# Mutating a nanobody against a C15orf40 homolog

The target was the probable UPF0235 protein C15orf40 homolog from Coccomyxa, and the binder was a 122-residue nanobody. All structures and binding outcomes here were computed, not measured. Numbering runs sequentially along each chain rather than following an antibody scheme.

Target sequence: MKSSRDNTQKRETQTTRGLPPYLRHLSGDSISIAVNVKPGSKVNNITVNKELVSLAISAPAREGEANASAASFLADVFGVKKRQVELSVGSKCREKVFKIYGLNSEQAMESLKQASCQP

Starting design: QVQLQESGGGLVQAGGSLRLSCAVSGSISSINALGWYRQAPGKQREFVASIYSRRFIDYRDSVKGRFTISRDNAKNTVYLQMNSLKPEDTAVYYCNAGLFDEDNPFEFYIYWGQGTQVTVSS

This is the structural model for those sequences.
């Protein structure tokens, strides 16, 4: 049995491979994804970089239409149904968080990589 | 090399408050995210709060409204203000710092601190 060393013994800093900050594992088979939504584009597109995930959405800049289109586009990107995608935070902000049910973090990362690395 | 040092843990009565600090040192120019996780005995480490991309802040649902994460860029320090503490908040709290791989934006590495114990008594 390992003793508790938390507040009385020095520990080395650990480095682990983890999820990017825009992608968070939730309970069960659910994740959240943080995105910046840009409405009024000619085509739907997703861009992934070190700062954020950006969605270019062809829907008008009306708040509800852009949110619904972003959710639908994310469903397409992740290969899930639209009802599995829920806007959680940022209804009025360009930075939004969507919850995606029935999707684990490994599946999500693979989908993002595929969608961002199109030849 | 990134080093993380937590402080501010301790024993507090339910309803009380604590402020955790995490000083980040070493090679900090690449830090993309700072956050707090916690682990209670016999449970998996769980997300508490994070800040990344300058202003994107996220919280575990059970702590929203009670906990506030903040960052002092001049001191390279992240804080967790914990108010209205409950016995269920008892855990070791870990600070972390995340960095993307320089050449691959899909590889993300996390540095963890040593942890600081928070104990909330009834």
């Amino acid at each position: 049995m390992k003793s508790s060393r938390d507040n009385t013994q020095k520990r080395e800093t650990q480095t682990t491979r983890g999820l990017p900050p825009y992608l968070r594992h939730l309970s069960g088979d659910s994740i959240s994804i943080a995105v910046n939504v840009k409405p009024g584009s000619k085509v739907n597109n997703i861009t992934v970089n070190k700062e954020l995930v950006s969605l270019a959405i062809s829907a008008p800049a009306r708040e509800g239409e852009a949110n619904a289109s972003a959710a639908s586009f994310l469903a397409d990107v992740f290969g899930v149904k639209k009802r599995q995608v829920e806007l959680s935070v940022g209804s009025k902000c360009r930075e939004k968080v969507f919850k995606i049910y029935g999707l684990n973090s490994e599946q999500a990362m693979e989908s993002l990589k595929q969608a961002s690395c199109q030849p | 090399q990134v080093q993380l040092q937590e402080s501010g843990g301790g024993l507090v009565q339910a309803g009380g408050s604590l402020r955790l600090s995490c000083a980040v040192s070493g090679s900090i120019s690449s830090i993309n995210a700072l956050g707090w996780y916690r682990q209670a005995p016999g449970k998996q480490r769980e997300f508490v709060a994070s800040i990344y991309s300058r202003r994107f802040i996220d919280y575990r649902d059970s702590v929203k409204g009670r906990f506030t994460i903040s960052r002092d860029n001049a001191k390279n320090t992240v804080y967790l203000q914990m108010n209205s503490l409950k016995p269920e908040d008892t855990a070791v709290y870990y600070c972390n710092a995340g960095l993307f791989d320089e050449d691959n934006p899909f590889e993300f590495y996390i540095y963890w601190g040593q942890g600081t114990q928070v104990t909330v008594s009834s």

In the starting model, the binder's CDR3 ran along target residues 15 to 22, mostly loop, with backbone hydrogen bonds to T16 and G18. It also reached target K50 and the helix carrying M109. CDR2 lay against the target's strands, and binder D58, D61 and E107 formed salt bridges with target R24, K99 and R17, respectively.

Each variant was built on the best design so far, called the template. Mutated positions always belong to the binder.

## 1. D to E at position 58

In CDR2, D58 formed a salt bridge with target R24. With this mutation, the complex was predicted to form far less readily. No reliable binding arrangement emerged, and the template stayed. Glutamate keeps the charge but adds a methylene, so this site may depend on exact reach.

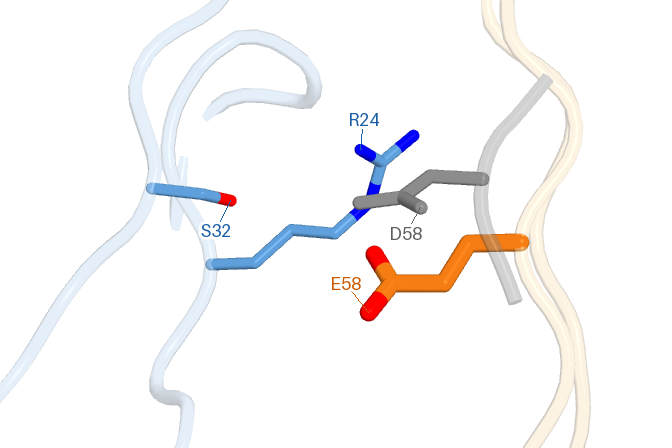
D to E at position 58 near target R24 and S32, with the old side chain gray, the new one orange and target residues blue. Here and below, any dashes link polar atoms that lie close in one sampled model; a bond that most other predictions lack is treated as absent in the text.

## 2. Y to V at position 52, F to Y at position 56

Both sites lie in CDR2. Y52 rested on target P21, Y22 and A34, and F56 on target A34 and E95. In predicted binding, the advantage went to the template. The variant could not be placed with confidence. Valine covers less surface than a ring and tyrosine adds a hydroxyl to accommodate, so either could have been responsible.

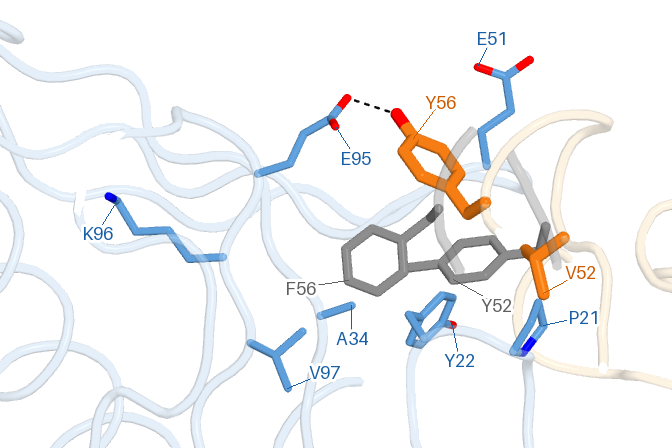
Y to V at position 52 and F to Y at position 56, near target P21, Y22, A34 and E95.

## 3. G to I at position 98

G98, in CDR3, had no lasting contact with the target. The mutation sharply decreased predicted affinity, leaving no trustworthy model of the complex, and was discarded. A branched side chain may not have fitted among this template's neighboring residues.

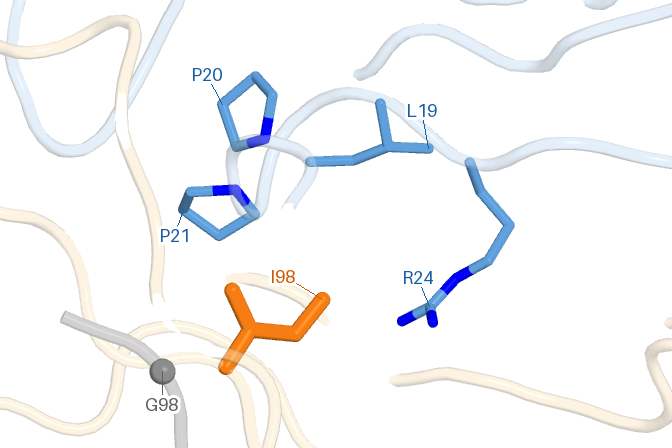
G to I at position 98, near target L19, P20, P21 and R24.

## 4. F to Y at position 100, Y to H at position 109

Within CDR3, F100 lay against target P20, P21, Y22 and K50, while Y109 touched target T15. Calculations indicated that the pair strongly disfavored complex formation, so the template remained. There was no dependable pose to inspect. The added hydroxyl might have crowded position 100, but the histidine's effect could not be separated.

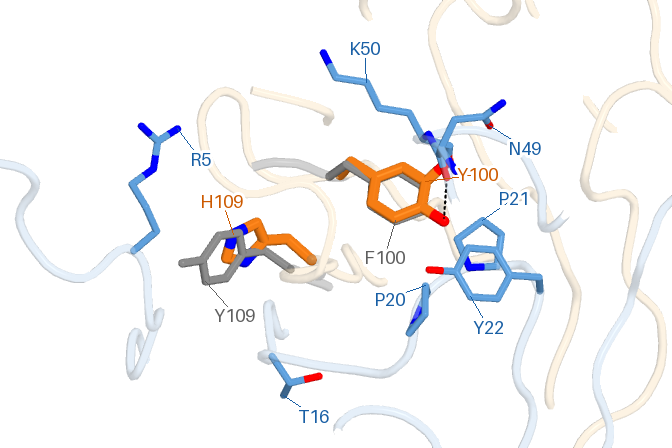
F to Y at position 100 and Y to H at position 109, near target T16, P20, P21, Y22 and K50.

## 5. Y to I at position 52

This time Y52, the ring over target P21, Y22 and A34, was mutated alone. The complex was predicted to form less readily, and the template was kept. The binding mode was again uncertain. Together with the valine variant, this suggested that a branched aliphatic group substitutes poorly for tyrosine's broad face.

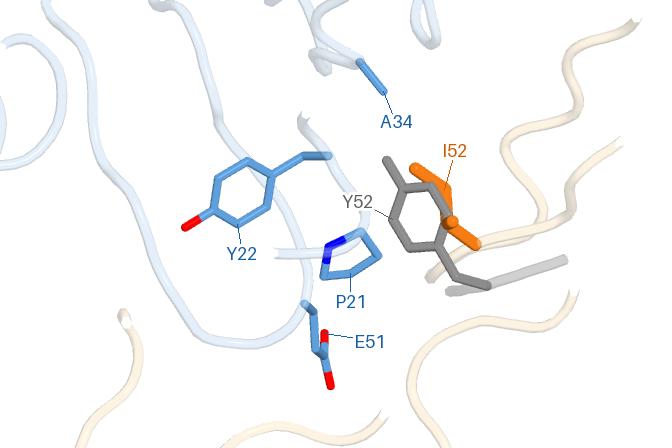
Y to I at position 52, near target P21, Y22, A34 and E51.

## 6. F to W at position 106

F106, in CDR3, sat against target V48 and the helical residues M109, L112 and K113. Predicted binding gave the advantage to the variant, which became the template. W106 kept those partners and also reached target S116, although binder I110 lost its packing on target G18. The larger indole probably covered this mostly nonpolar patch more fully.

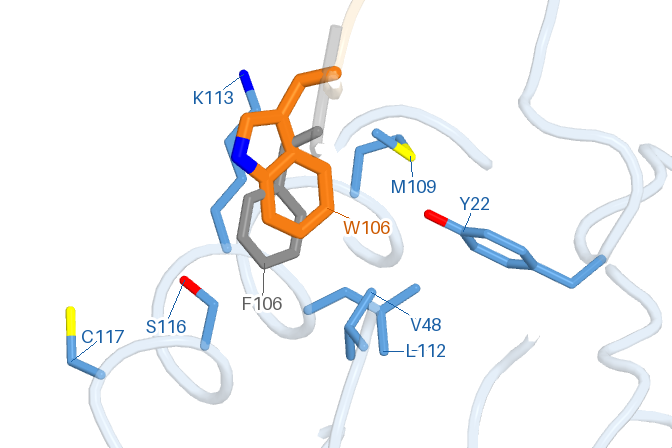
F to W at position 106, near target V48, M109, L112, K113 and S116.

## 7. S to T at position 50, P to I at position 105

S50 in CDR2 made no consistent target contact, and P105 in CDR3 only grazed target K50. The mutations decreased predicted affinity and were not kept. I105 packed against K50, while T50 still did not engage the target. Elsewhere, binder A33, Y52 and R55 lost packing on target P21, Y22 and E95, respectively. Those losses may have outweighed the new contact.

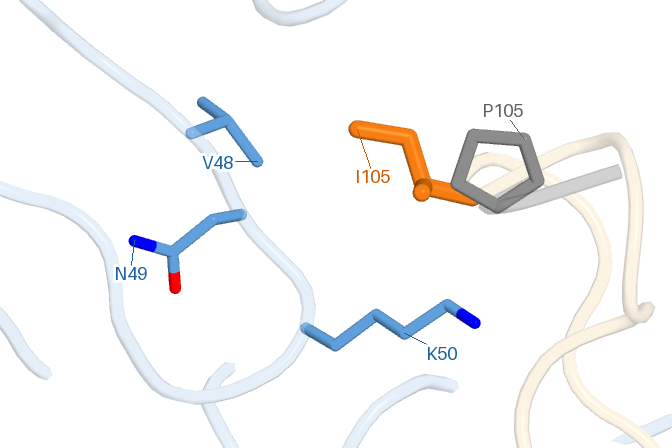
P to I at position 105, near target V48, N49 and K50.

## 8. P to I at position 105, I to Y at position 110

P105 skimmed target K50, and I110, also in CDR3, formed a backbone hydrogen bond with target T16. Calculations indicated that the pair favored complex formation, making this the new template.

I105 packed on K50. Y110 preserved the backbone bond, packed on target G18 and hydrogen-bonded to the backbone of target L19, while binder F108 gave up its packing on G18. Tyrosine plausibly suits an exposed loop because it offers both a flat surface and a hydroxyl, though this variant isolated neither mutation.

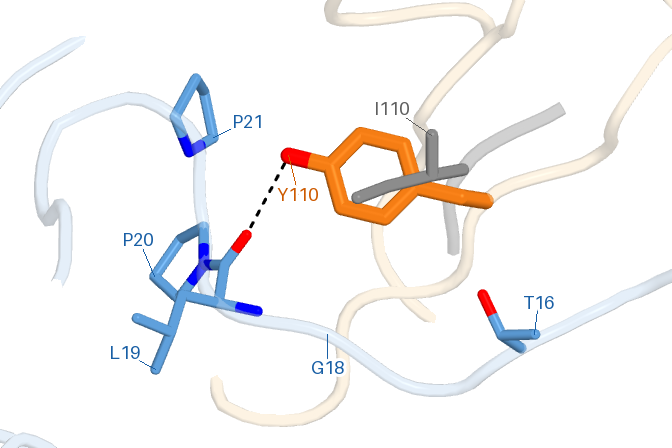
I to Y at position 110, near target T16, G18 and L19.

## 9. Y to N at position 111

In the template, CDR3 residue Y111 leaned on target T13. The mutated binder was predicted to form its complex about as readily, so the template stayed. N111 hydrogen-bonded to target T15, apparently an even trade for the ring's packing.

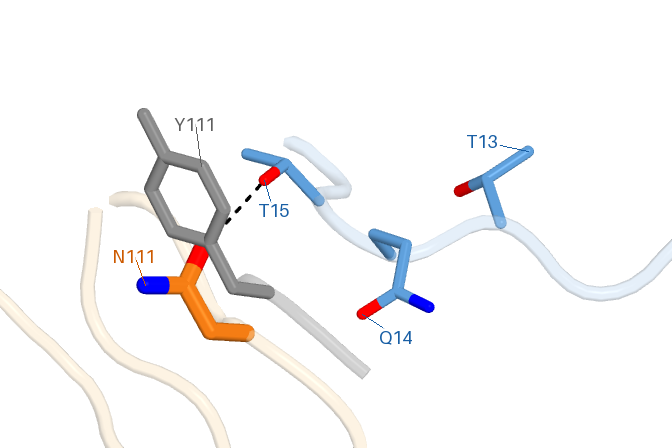
Y to N at position 111, near target T13, Q14 and T15.

## 10. I to N at position 105

I105 lay against target K50. In predicted binding, the template held the advantage and was retained. N105 made no lasting contact, and binder F100 and F108 lost packing on target P20 and L19, respectively. New hydrogen bonds from binder Y52 to the backbone of target E51 and L52 did not compensate. Lysine's long hydrocarbon stem probably suits a nonpolar partner better than an amide.

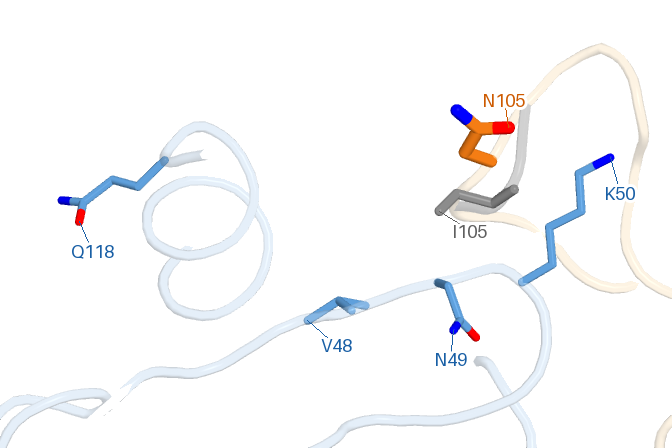
I to N at position 105, near target V48, N49 and K50.

## 11. N to P at position 32, S to T at position 50

N32 in CDR1 brushed target K50, while binder S50 had no regular partner. The mutations lowered predicted affinity and were dropped. P32 only grazed target P21 and K50, and T50 stayed unengaged. Binder R54 gained a salt bridge with target E95, but Y52 lost its packing on target Y22. Both T50 variants shared that loss, hinting that the extra methyl disturbed nearby Y52, although it was never tested alone.

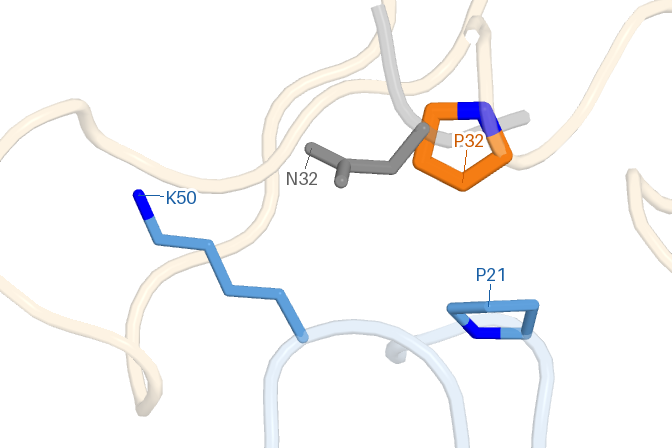
N to P at position 32, near target P21 and K50.

## 12. A to E at position 33

A33, in CDR1, rested on target P21. Calculations indicated that the mutation disfavored complex formation, so the template stood. E33 found no stable partner. Binder F47 lost its packing on target R24, and Y110 its hydrogen bond to target L19, despite some new CDR3 packing. A carboxylate probably fits poorly beside a nonpolar proline ring.

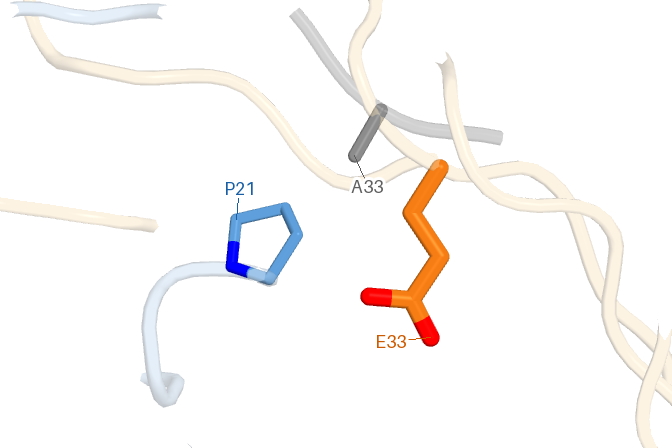
A to E at position 33, beside target P21.

## 13. G to I at position 98, F to A at position 100

G98 still lacked a steady contact, while F100 covered target P20, P21 and K50. With both mutations, the complex was predicted to form more readily, and the variant became the template. I98 now packed on P21, and A100 retained contact with K50.

Compare variant 3, where I98 alone fared far worse. Removing the phenyl ring probably made room for isoleucine to take over at P21. This remains an inference, because the template had also changed and A100 was never tried alone.

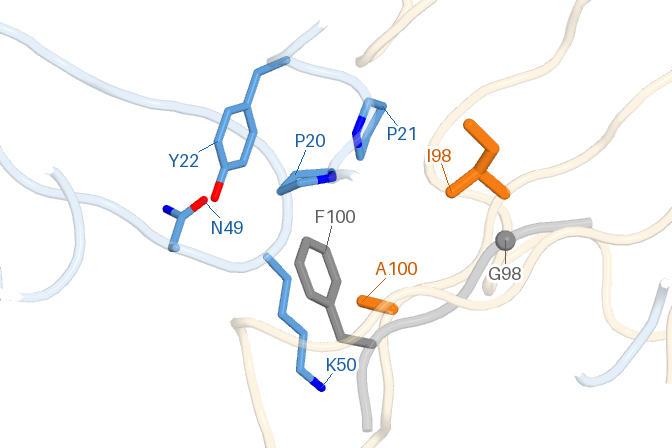
G to I at position 98 and F to A at position 100, near target P20, P21 and K50.

## 14. F to Q at position 108, Y to N at position 110

CDR3 residue F108 packed on target L19, P20 and P21, with a backbone hydrogen bond to G18. Y110 packed on target G18 and L19 and hydrogen-bonded to the backbone of T16 and L19. Predicted binding favored the template by a wide margin, and it stayed. No credible pose was found. Amides could in principle keep the backbone-to-backbone bonds, so lost ring packing was a likely cause.

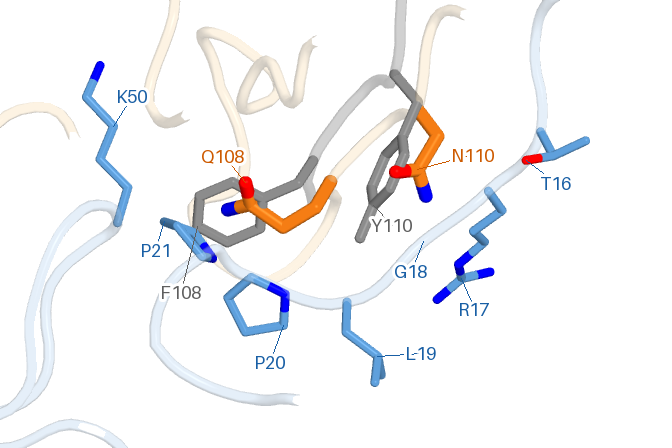
F to Q at position 108 and Y to N at position 110, along target T16 to P21.

## 15. F to L at position 56, E to I at position 107

F56 contacted target A34, V35 and E95, and E107 in CDR3 formed a salt bridge with target R17. The mutations left predicted affinity essentially unaltered and were not adopted. L56 packed on target V97 instead, I107 lay against R17, and binder A33 lost contact with target P21. Both sites may accept aliphatic packing, or opposing effects may have cancelled.

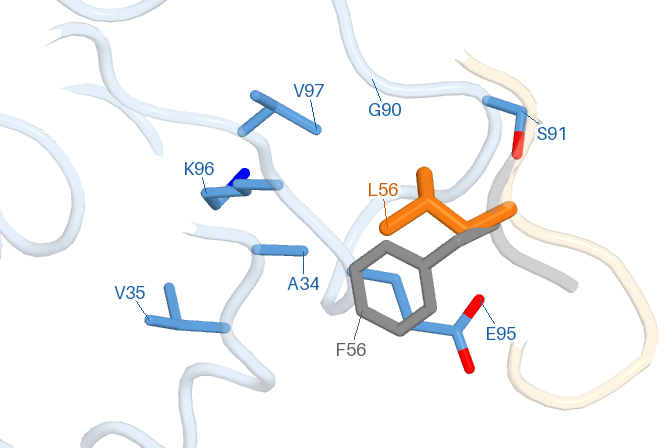
F to L at position 56, near target A34, V35, E95 and V97.

## 16. Y to M at position 110, Y to W at position 111

Y110 held the target loop at T16, G18 and L19, whereas Y111 only lightly touched target T13 and Q14. Calculations indicated that the pair disfavored complex formation, leaving the template in place. M110 kept the T16 bond and G18 packing but lost L19, and binder E102 lost its backbone hydrogen bond to target K50. W111 packed on target T15. Methionine's lack of a ring and hydroxyl was a plausible, though not isolated, cause.

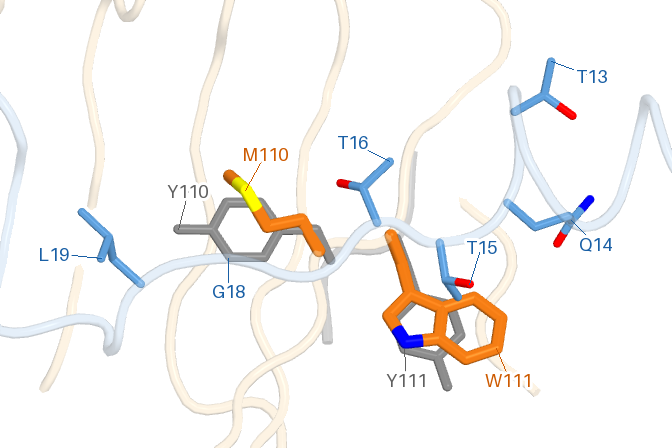
Y to M at position 110 and Y to W at position 111, near target T13 to T16, G18 and L19.

## What this target wants from a binder

The best design was variant 13, which carried I98, A100, I105, W106 and Y110, all in CDR3. Its modelled interface was confident, and its predicted binding was far better than the starting design's.

Final design: QVQLQESGGGLVQAGGSLRLSCAVSGSISSINALGWYRQAPGKQREFVASIYSRRFIDYRDSVKGRFTISRDNAKNTVYLQMNSLKPEDTAVYYCNAILADEDNIWEFYYYWGQGTQVTVSS

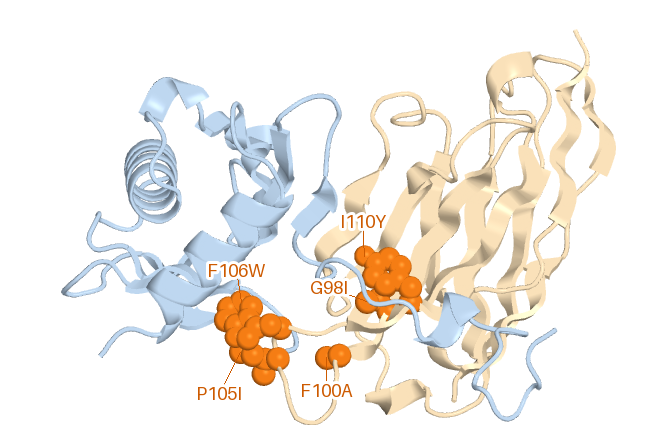
The final complex, with the target pale blue, the binder pale orange and side chains differing from the start as orange spheres.

The predictions favored a CDR3 that pairs with the backbone of the target's T16 to P21 loop and covers it with rings, supplied by binder F108 and Y110. They favored tryptophan at position 106 against the target helix, and nonpolar isoleucine at 105 against target K50. Around target P21, they favored binder Y52, small A33, and I98 paired with small A100. Opposite target R24, aspartate was preferred at position 58. Position 111 tolerated asparagine, and 56 and 107 tolerated a joint aliphatic replacement.

The predictions argued against lengthening D58, replacing Y52 with a branched aliphatic residue, putting charge at 33 or an amide at 105, and removing the rings at 108 and 110 together. With less certainty, they disfavored threonine at 50 and adding bulk at 98 while 100 remained large.